Q: Which surface of thioredoxin does this nanobody cover?

The target, thioredoxin: MITELNDANFEQEVIKSDIPVLVDFWAEWCGPCRMLGPIIDKLSDEAEYQGKFKFGKLNVDQNPGMATKYQVMSIPLVLFFKNGEKVDQSLGAVPENAIKEKIAAII

The starting binder: QVQLQESGGGLVQPGGSLRLSCAASGSTSSIDVMGWYRQAPGKQRELVAAIKSGGRTKYADSVKGRFTISRDNAKNTVYLQMNSLKPEDTAVYYCTAEDYLTGIMYWGQGTQVTVSS

A: It covers a largely nonpolar patch, mostly loops, around target Trp29 and Pro32, Val72 to Ile75, and Leu91 to Ala93. Numbering is sequential along each chain. All structures and binding outcomes here are computed, not measured.

The binder's CDR3 loop lies across this patch, forming backbone hydrogen bonds with target Ile75 and Ala93. Its framework residues Tyr37, Arg45 and Trp107 gather around target Trp29, and Arg45 forms a salt bridge with target Asp61. Each variant is compared with the template, meaning the best design so far.

Q: Would G103P disrupt binding to the target?

A: No, predicted binding looks undisturbed, and the template stays. In CDR3, Pro103 keeps glycine's backbone hydrogen bond with target Ala93 and adds packing against target Pro32, Met35 and Ala93. Binder Ile104 gains contact with target Ser74, but binder Thr102 loses its own bond to Ala93, so gains and losses may cancel.

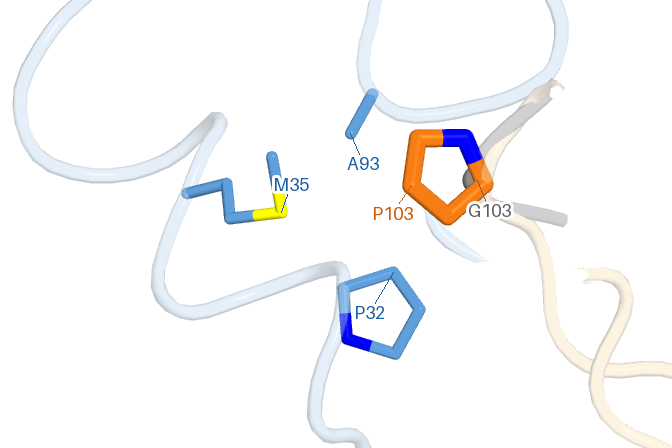
G103P beside target Pro32, Met35 and Ala93, with the old side chain gray, the new one orange and target residues blue. Here and below, any dashes link polar atoms that lie close in one sampled model; the discussion ignores those that don't recur across predictions.

Q: Does the G103P/M105F variant retain less affinity than the template?

A: No, it is predicted to hold far more, and it becomes the template. Binder Pro103 packs as before. Phe105 keeps methionine's contact with target Trp29 and backbone bond with target Ile75, though it and binder Glu98 lose packing against target Pro32. Since proline alone changes little, phenylalanine makes the difference here, perhaps because its rigid ring suits the tryptophan.

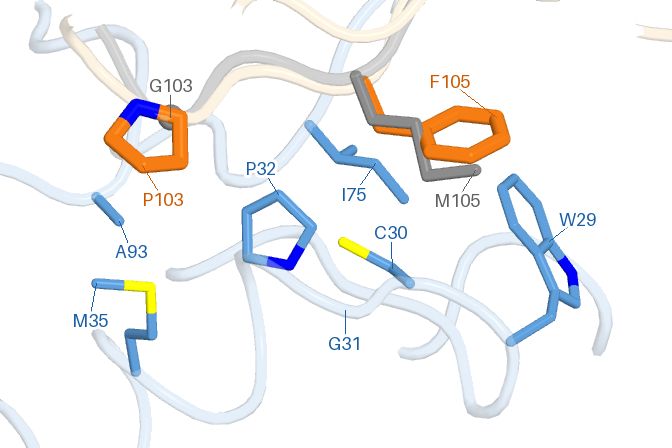
G103P/M105F with target Trp29, Pro32, Met35, Ile75 and Ala93.

Q: Is the interaction likely to be reinforced by D99T?

A: Yes, it is predicted to be reinforced, and the edit is carried forward. Neither aspartate nor threonine at this CDR3 position touches the target steadily, so direct contacts do not explain the gain. Binder Phe105 now reaches target Pro32, which may reflect a change in loop shape.

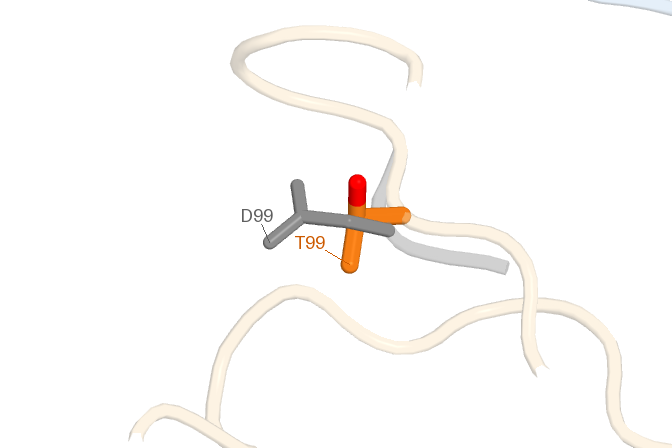
D99T, with no target residue close enough to be drawn.

Q: How does binding shift, if at all, with I104Y/F105T?

A: It shifts sharply downward in the prediction. In the template, Ile104 rests against target Leu91 and Gly92, and Phe105 against target Trp29, Cys30 and Pro32. The variant cannot be placed reliably on the target. Threonine may be too small and polar to replace the ring, but the two edits cannot be separated.

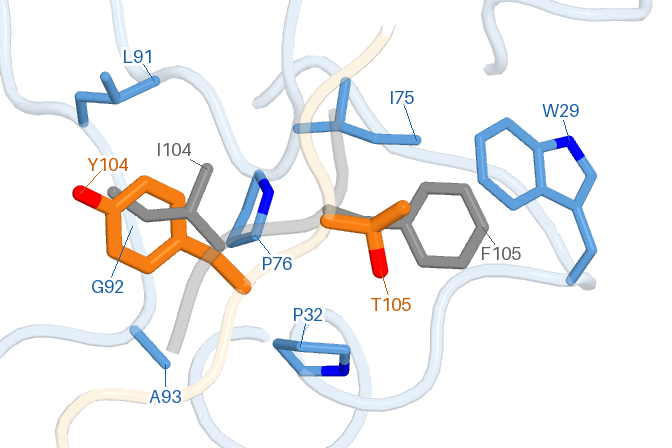
I104Y/F105T with target Trp29, Pro32, Ile75, Leu91 and Gly92.

Q: Would E98Q/T102Y be a step backward for this binder?

A: Yes, modelled binding worsens. In CDR3, Gln98 settles against target Pro32, which Glu98 only grazes. Tyr102 trades threonine's contact with target Gly92 for target Val94 and Pro95. The larger side chain may fit less well there, although either edit could be responsible.

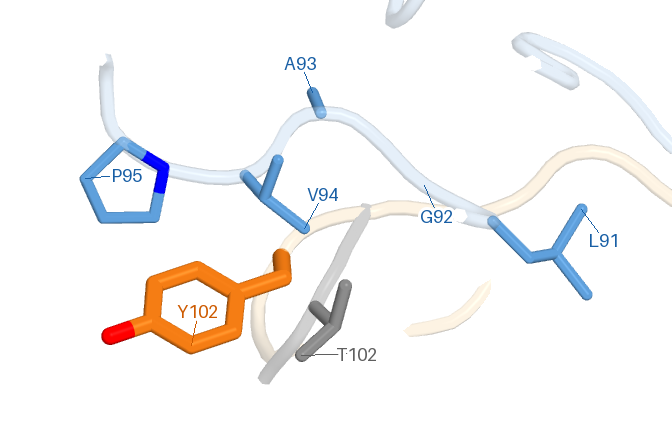
T102Y with target Gly92, Val94 and Pro95.

Q: Is complex formation favoured or disfavoured by F105P?

A: Strongly disfavoured, according to the prediction, and no dependable bound arrangement emerges. Binder Phe105 supplies both aromatic packing and a backbone hydrogen bond with target Ile75. Proline has no aromatic ring and no backbone NH, so it plausibly compromises both.

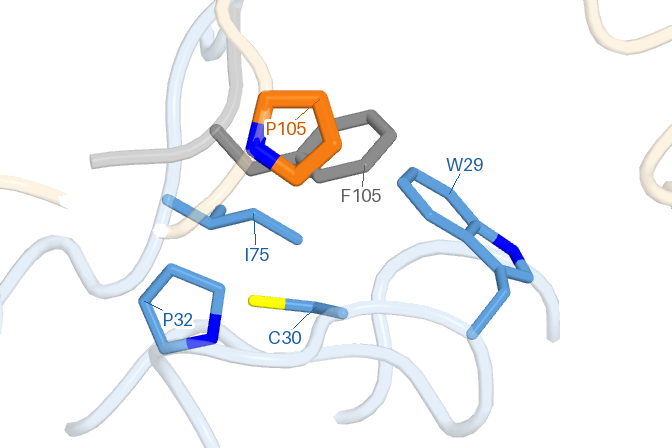
F105P laid onto the template's pose, with target Trp29, Cys30, Pro32 and Ile75.

Q: Would P103R disrupt binding?

A: Yes, predicted binding is severely disrupted. Binder Arg103 still touches target Pro32 and Met35, but loses proline's packing and backbone bond with target Ala93. Binder Thr102 also leaves target Gly92. A long, charged side chain seems poorly matched to this nonpolar spot.

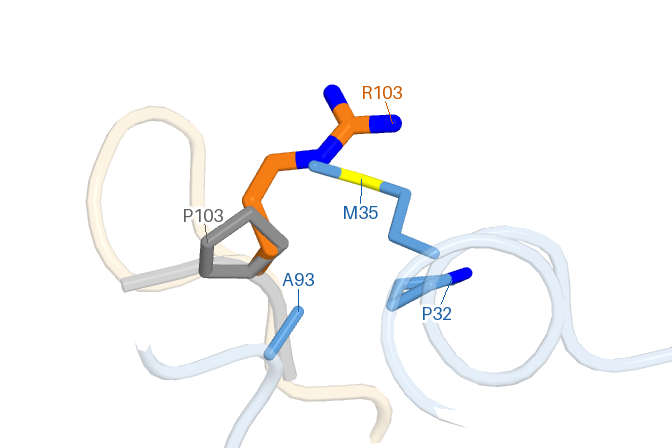
P103R with target Pro32, Met35 and Ala93.

Q: Does the T102N variant retain less affinity than the template?

A: Yes, it is expected to retain less. Binder Asn102 contacts target Val94 instead of Gly92, while binder Glu98 gains packing against target Pro32. Tyrosine also gives up Gly92, which suggests that compact, branched threonine seats this part of the loop better.

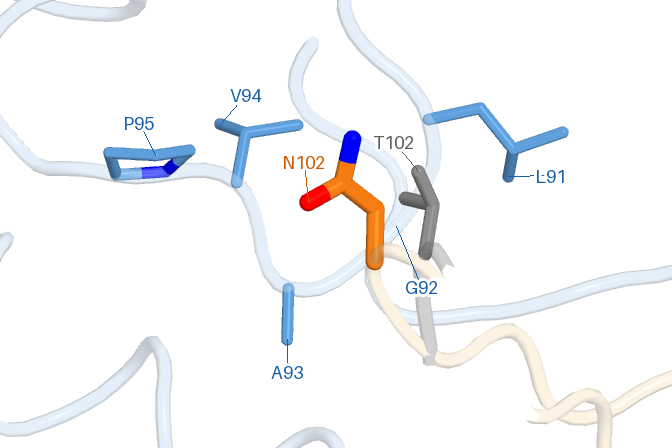
T102N with target Gly92, Ala93 and Val94.

Q: Is the interaction likely to be reinforced by E98L/T102Y?

A: No, it is predicted to be undermined. Binder Leu98 packs against target Pro32, while binder Phe105 loses that contact. Tyr102 again exchanges target Gly92 for Val94 and Pro95. Both variants carrying this tyrosine fare worse, making it a suspect, though neither isolates it.

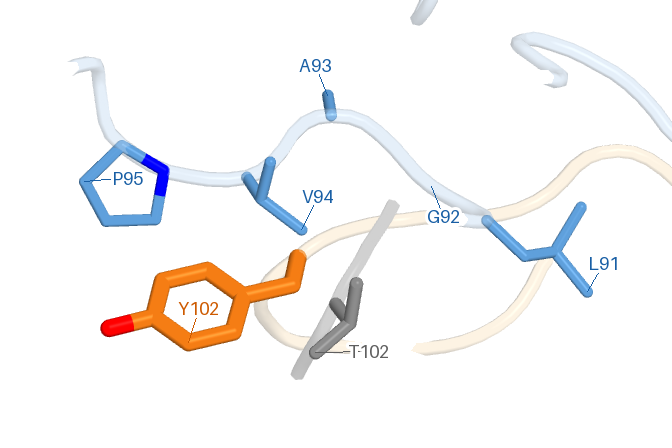
T102Y beside the target stretch from Leu91 to Pro95.

Q: Can you tell me how binding shifts, if at all, with P103H/I104T?

A: Computed binding shifts far downward. Binder His103 keeps proline's contacts, but Thr104 holds only target Leu91, losing Gly92. Binder Thr102 also loses Gly92 and Phe105 loses target Pro32, although binder Tyr106 picks up Leu91. The loop may sit less snugly without proline's rigidity, isoleucine's nonpolar bulk, or both.

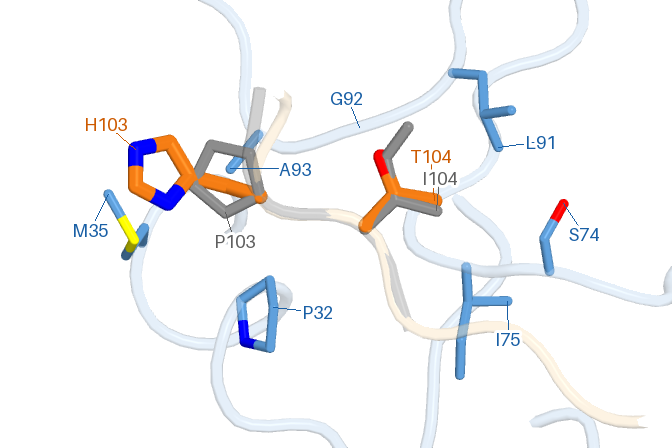
P103H/I104T with target Pro32, Met35, Leu91, Gly92 and Ala93.

Q: Would P103G/F105M be a step backward?

A: Yes, predicted binding worsens greatly. This restores two starting residues while keeping binder Thr99. Met105 touches the same target residues as phenylalanine, but Gly103 loses proline's packing and keeps only the backbone bond with target Ala93. Binder Thr102 regains its bond with Ala93 and leaves target Gly92. Thr99 apparently cannot compensate for losing the pair.

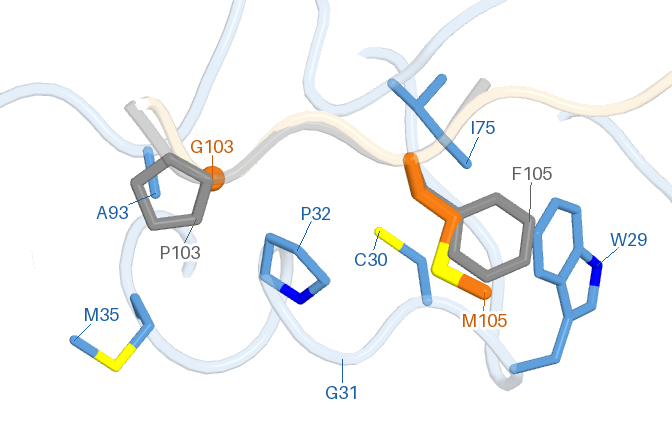
P103G/F105M with target Trp29, Cys30, Pro32, Met35, Ile75 and Ala93.

Q: Is complex formation favoured or disfavoured by F105H?

A: Disfavoured in the model. Binder His105 keeps the contacts with target Trp29 and Pro32 and the backbone bond with Ile75, but loses Cys30. A smaller, more polar ring probably covers this hydrophobic surface less well.

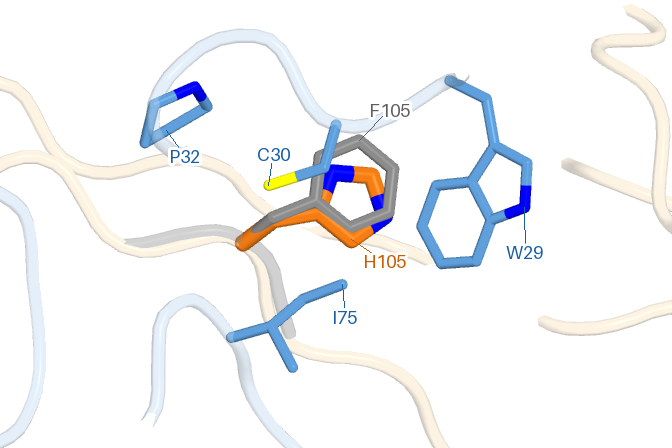
F105H with target Trp29, Cys30, Pro32 and Ile75.

Q: Would F105W disrupt binding to the target?

A: Yes, binding is predicted to weaken. Binder Trp105 keeps the backbone bond and lies against target Cys30, Pro32 and Ile75, but gives up target Trp29. Being aromatic is apparently not enough, and the double ring may be too large to sit as phenylalanine does.

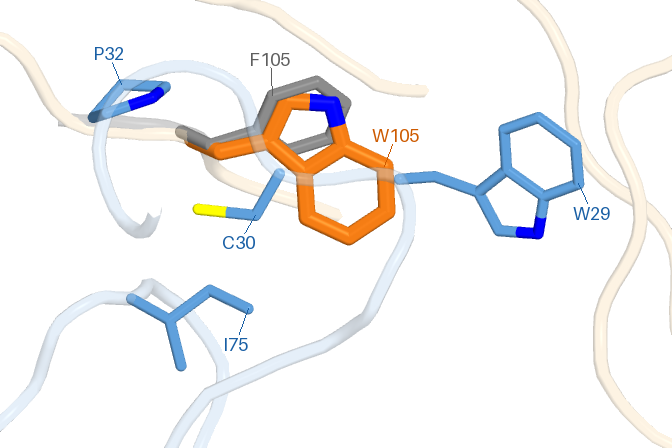
F105W with target Trp29, Cys30, Pro32 and Ile75.

Q: Does the P103S/F105Y variant retain less affinity than the template?

A: Yes, its predicted affinity is far lower. Its placement is too uncertain to read new contacts from. Both edits bring hydroxyl groups to the nonpolar surface around target Pro32, and serine also frees the backbone that proline restrains. Either edit could contribute.

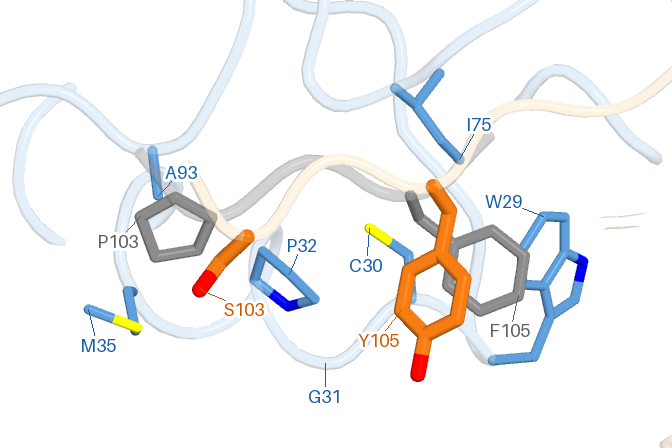
P103S/F105Y with target Trp29, Pro32, Met35, Ile75 and Ala93.

Q: Is the interaction likely to be reinforced by I104D/F105S?

A: No, it is expected to be badly undermined, and the model offers no trustworthy complex. The edits remove hydrophobic side chains that cover target Leu91 and Trp29 in the template. Burying a charge and a small polar group instead is probably costly, though the share of each is unknown.

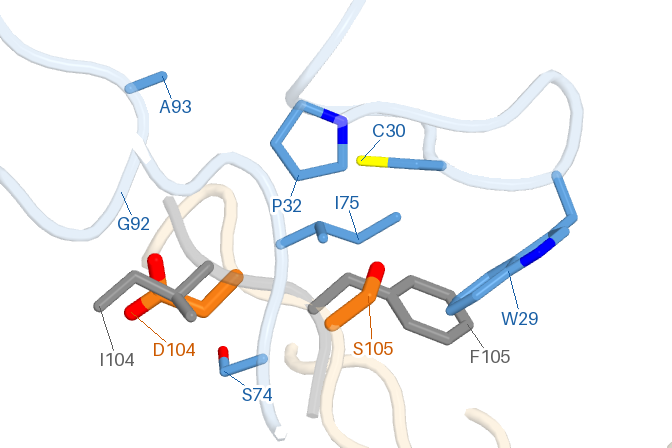
I104D/F105S with target Trp29, Pro32, Ser74, Ile75 and Gly92.

Q: How does binding shift, if at all, with P103G?

A: It shifts steeply downward in the prediction. Binder Gly103 keeps its backbone bond with target Ala93 but loses the packing against Pro32, Met35 and Ala93. Binder Thr102 swaps target Gly92 for a bond with Ala93, and Phe105 gains packing against target Ile75. Proline thus matters greatly in this template despite doing little in the starting design, which suggests that it cooperates with Phe105.

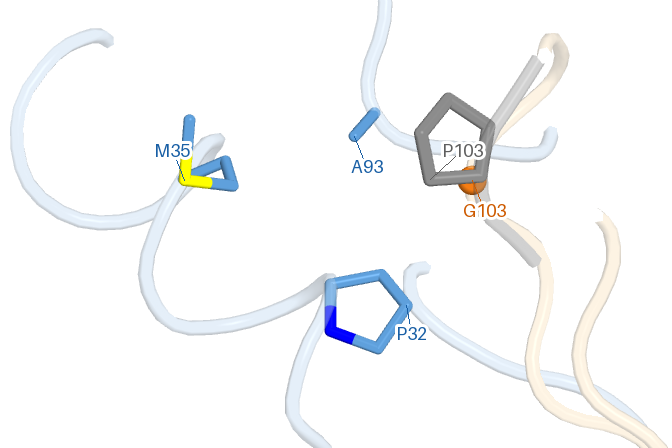
P103G with target Pro32, Met35 and Ala93.

Q: Which design comes out best overall?

A: The one carrying D99T/G103P/M105F, which is predicted to bind far better than the start, with a confidently modelled interface.

Its sequence: QVQLQESGGGLVQPGGSLRLSCAASGSTSSIDVMGWYRQAPGKQRELVAAIKSGGRTKYADSVKGRFTISRDNAKNTVYLQMNSLKPEDTAVYYCTAETYLTPIFYWGQGTQVTVSS

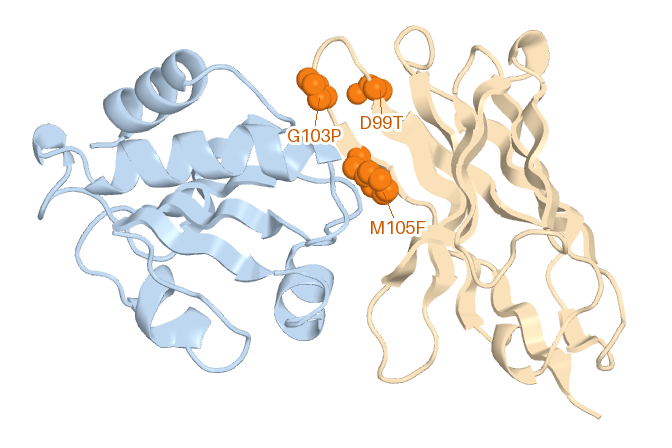
The whole final complex, with the target pale blue, the binder pale orange and the side chains that differ from the start as orange spheres.

Q: What does this target want from a binder?

A: The predictions favour a closely fitted, nonpolar CDR3 with backbone hydrogen bonds to target Ile75 and Ala93. At its centre are binder Pro103, against target Pro32, Met35 and Ala93, and binder Phe105, against target Trp29, Cys30 and Pro32. Threonine is preferred at binder position 102, beside target Gly92, and at 99, where it seems to act indirectly. Hydrophobic Ile104 appears to suit target Leu91, though it is never edited alone.

Binder Tyr37, Arg45 and Trp107 surround target Trp29, with Trp107 also covering target Val72 to Ile75 and binder Tyr106 touching Ser74. Alternatives at those binder positions are untested.

The predictions argue against glycine or arginine at 103, proline or a larger or more polar ring at 105, and combinations that put polar side chains across 103 to 105. They also discourage reaching from position 102 toward target Val94 at the expense of Gly92.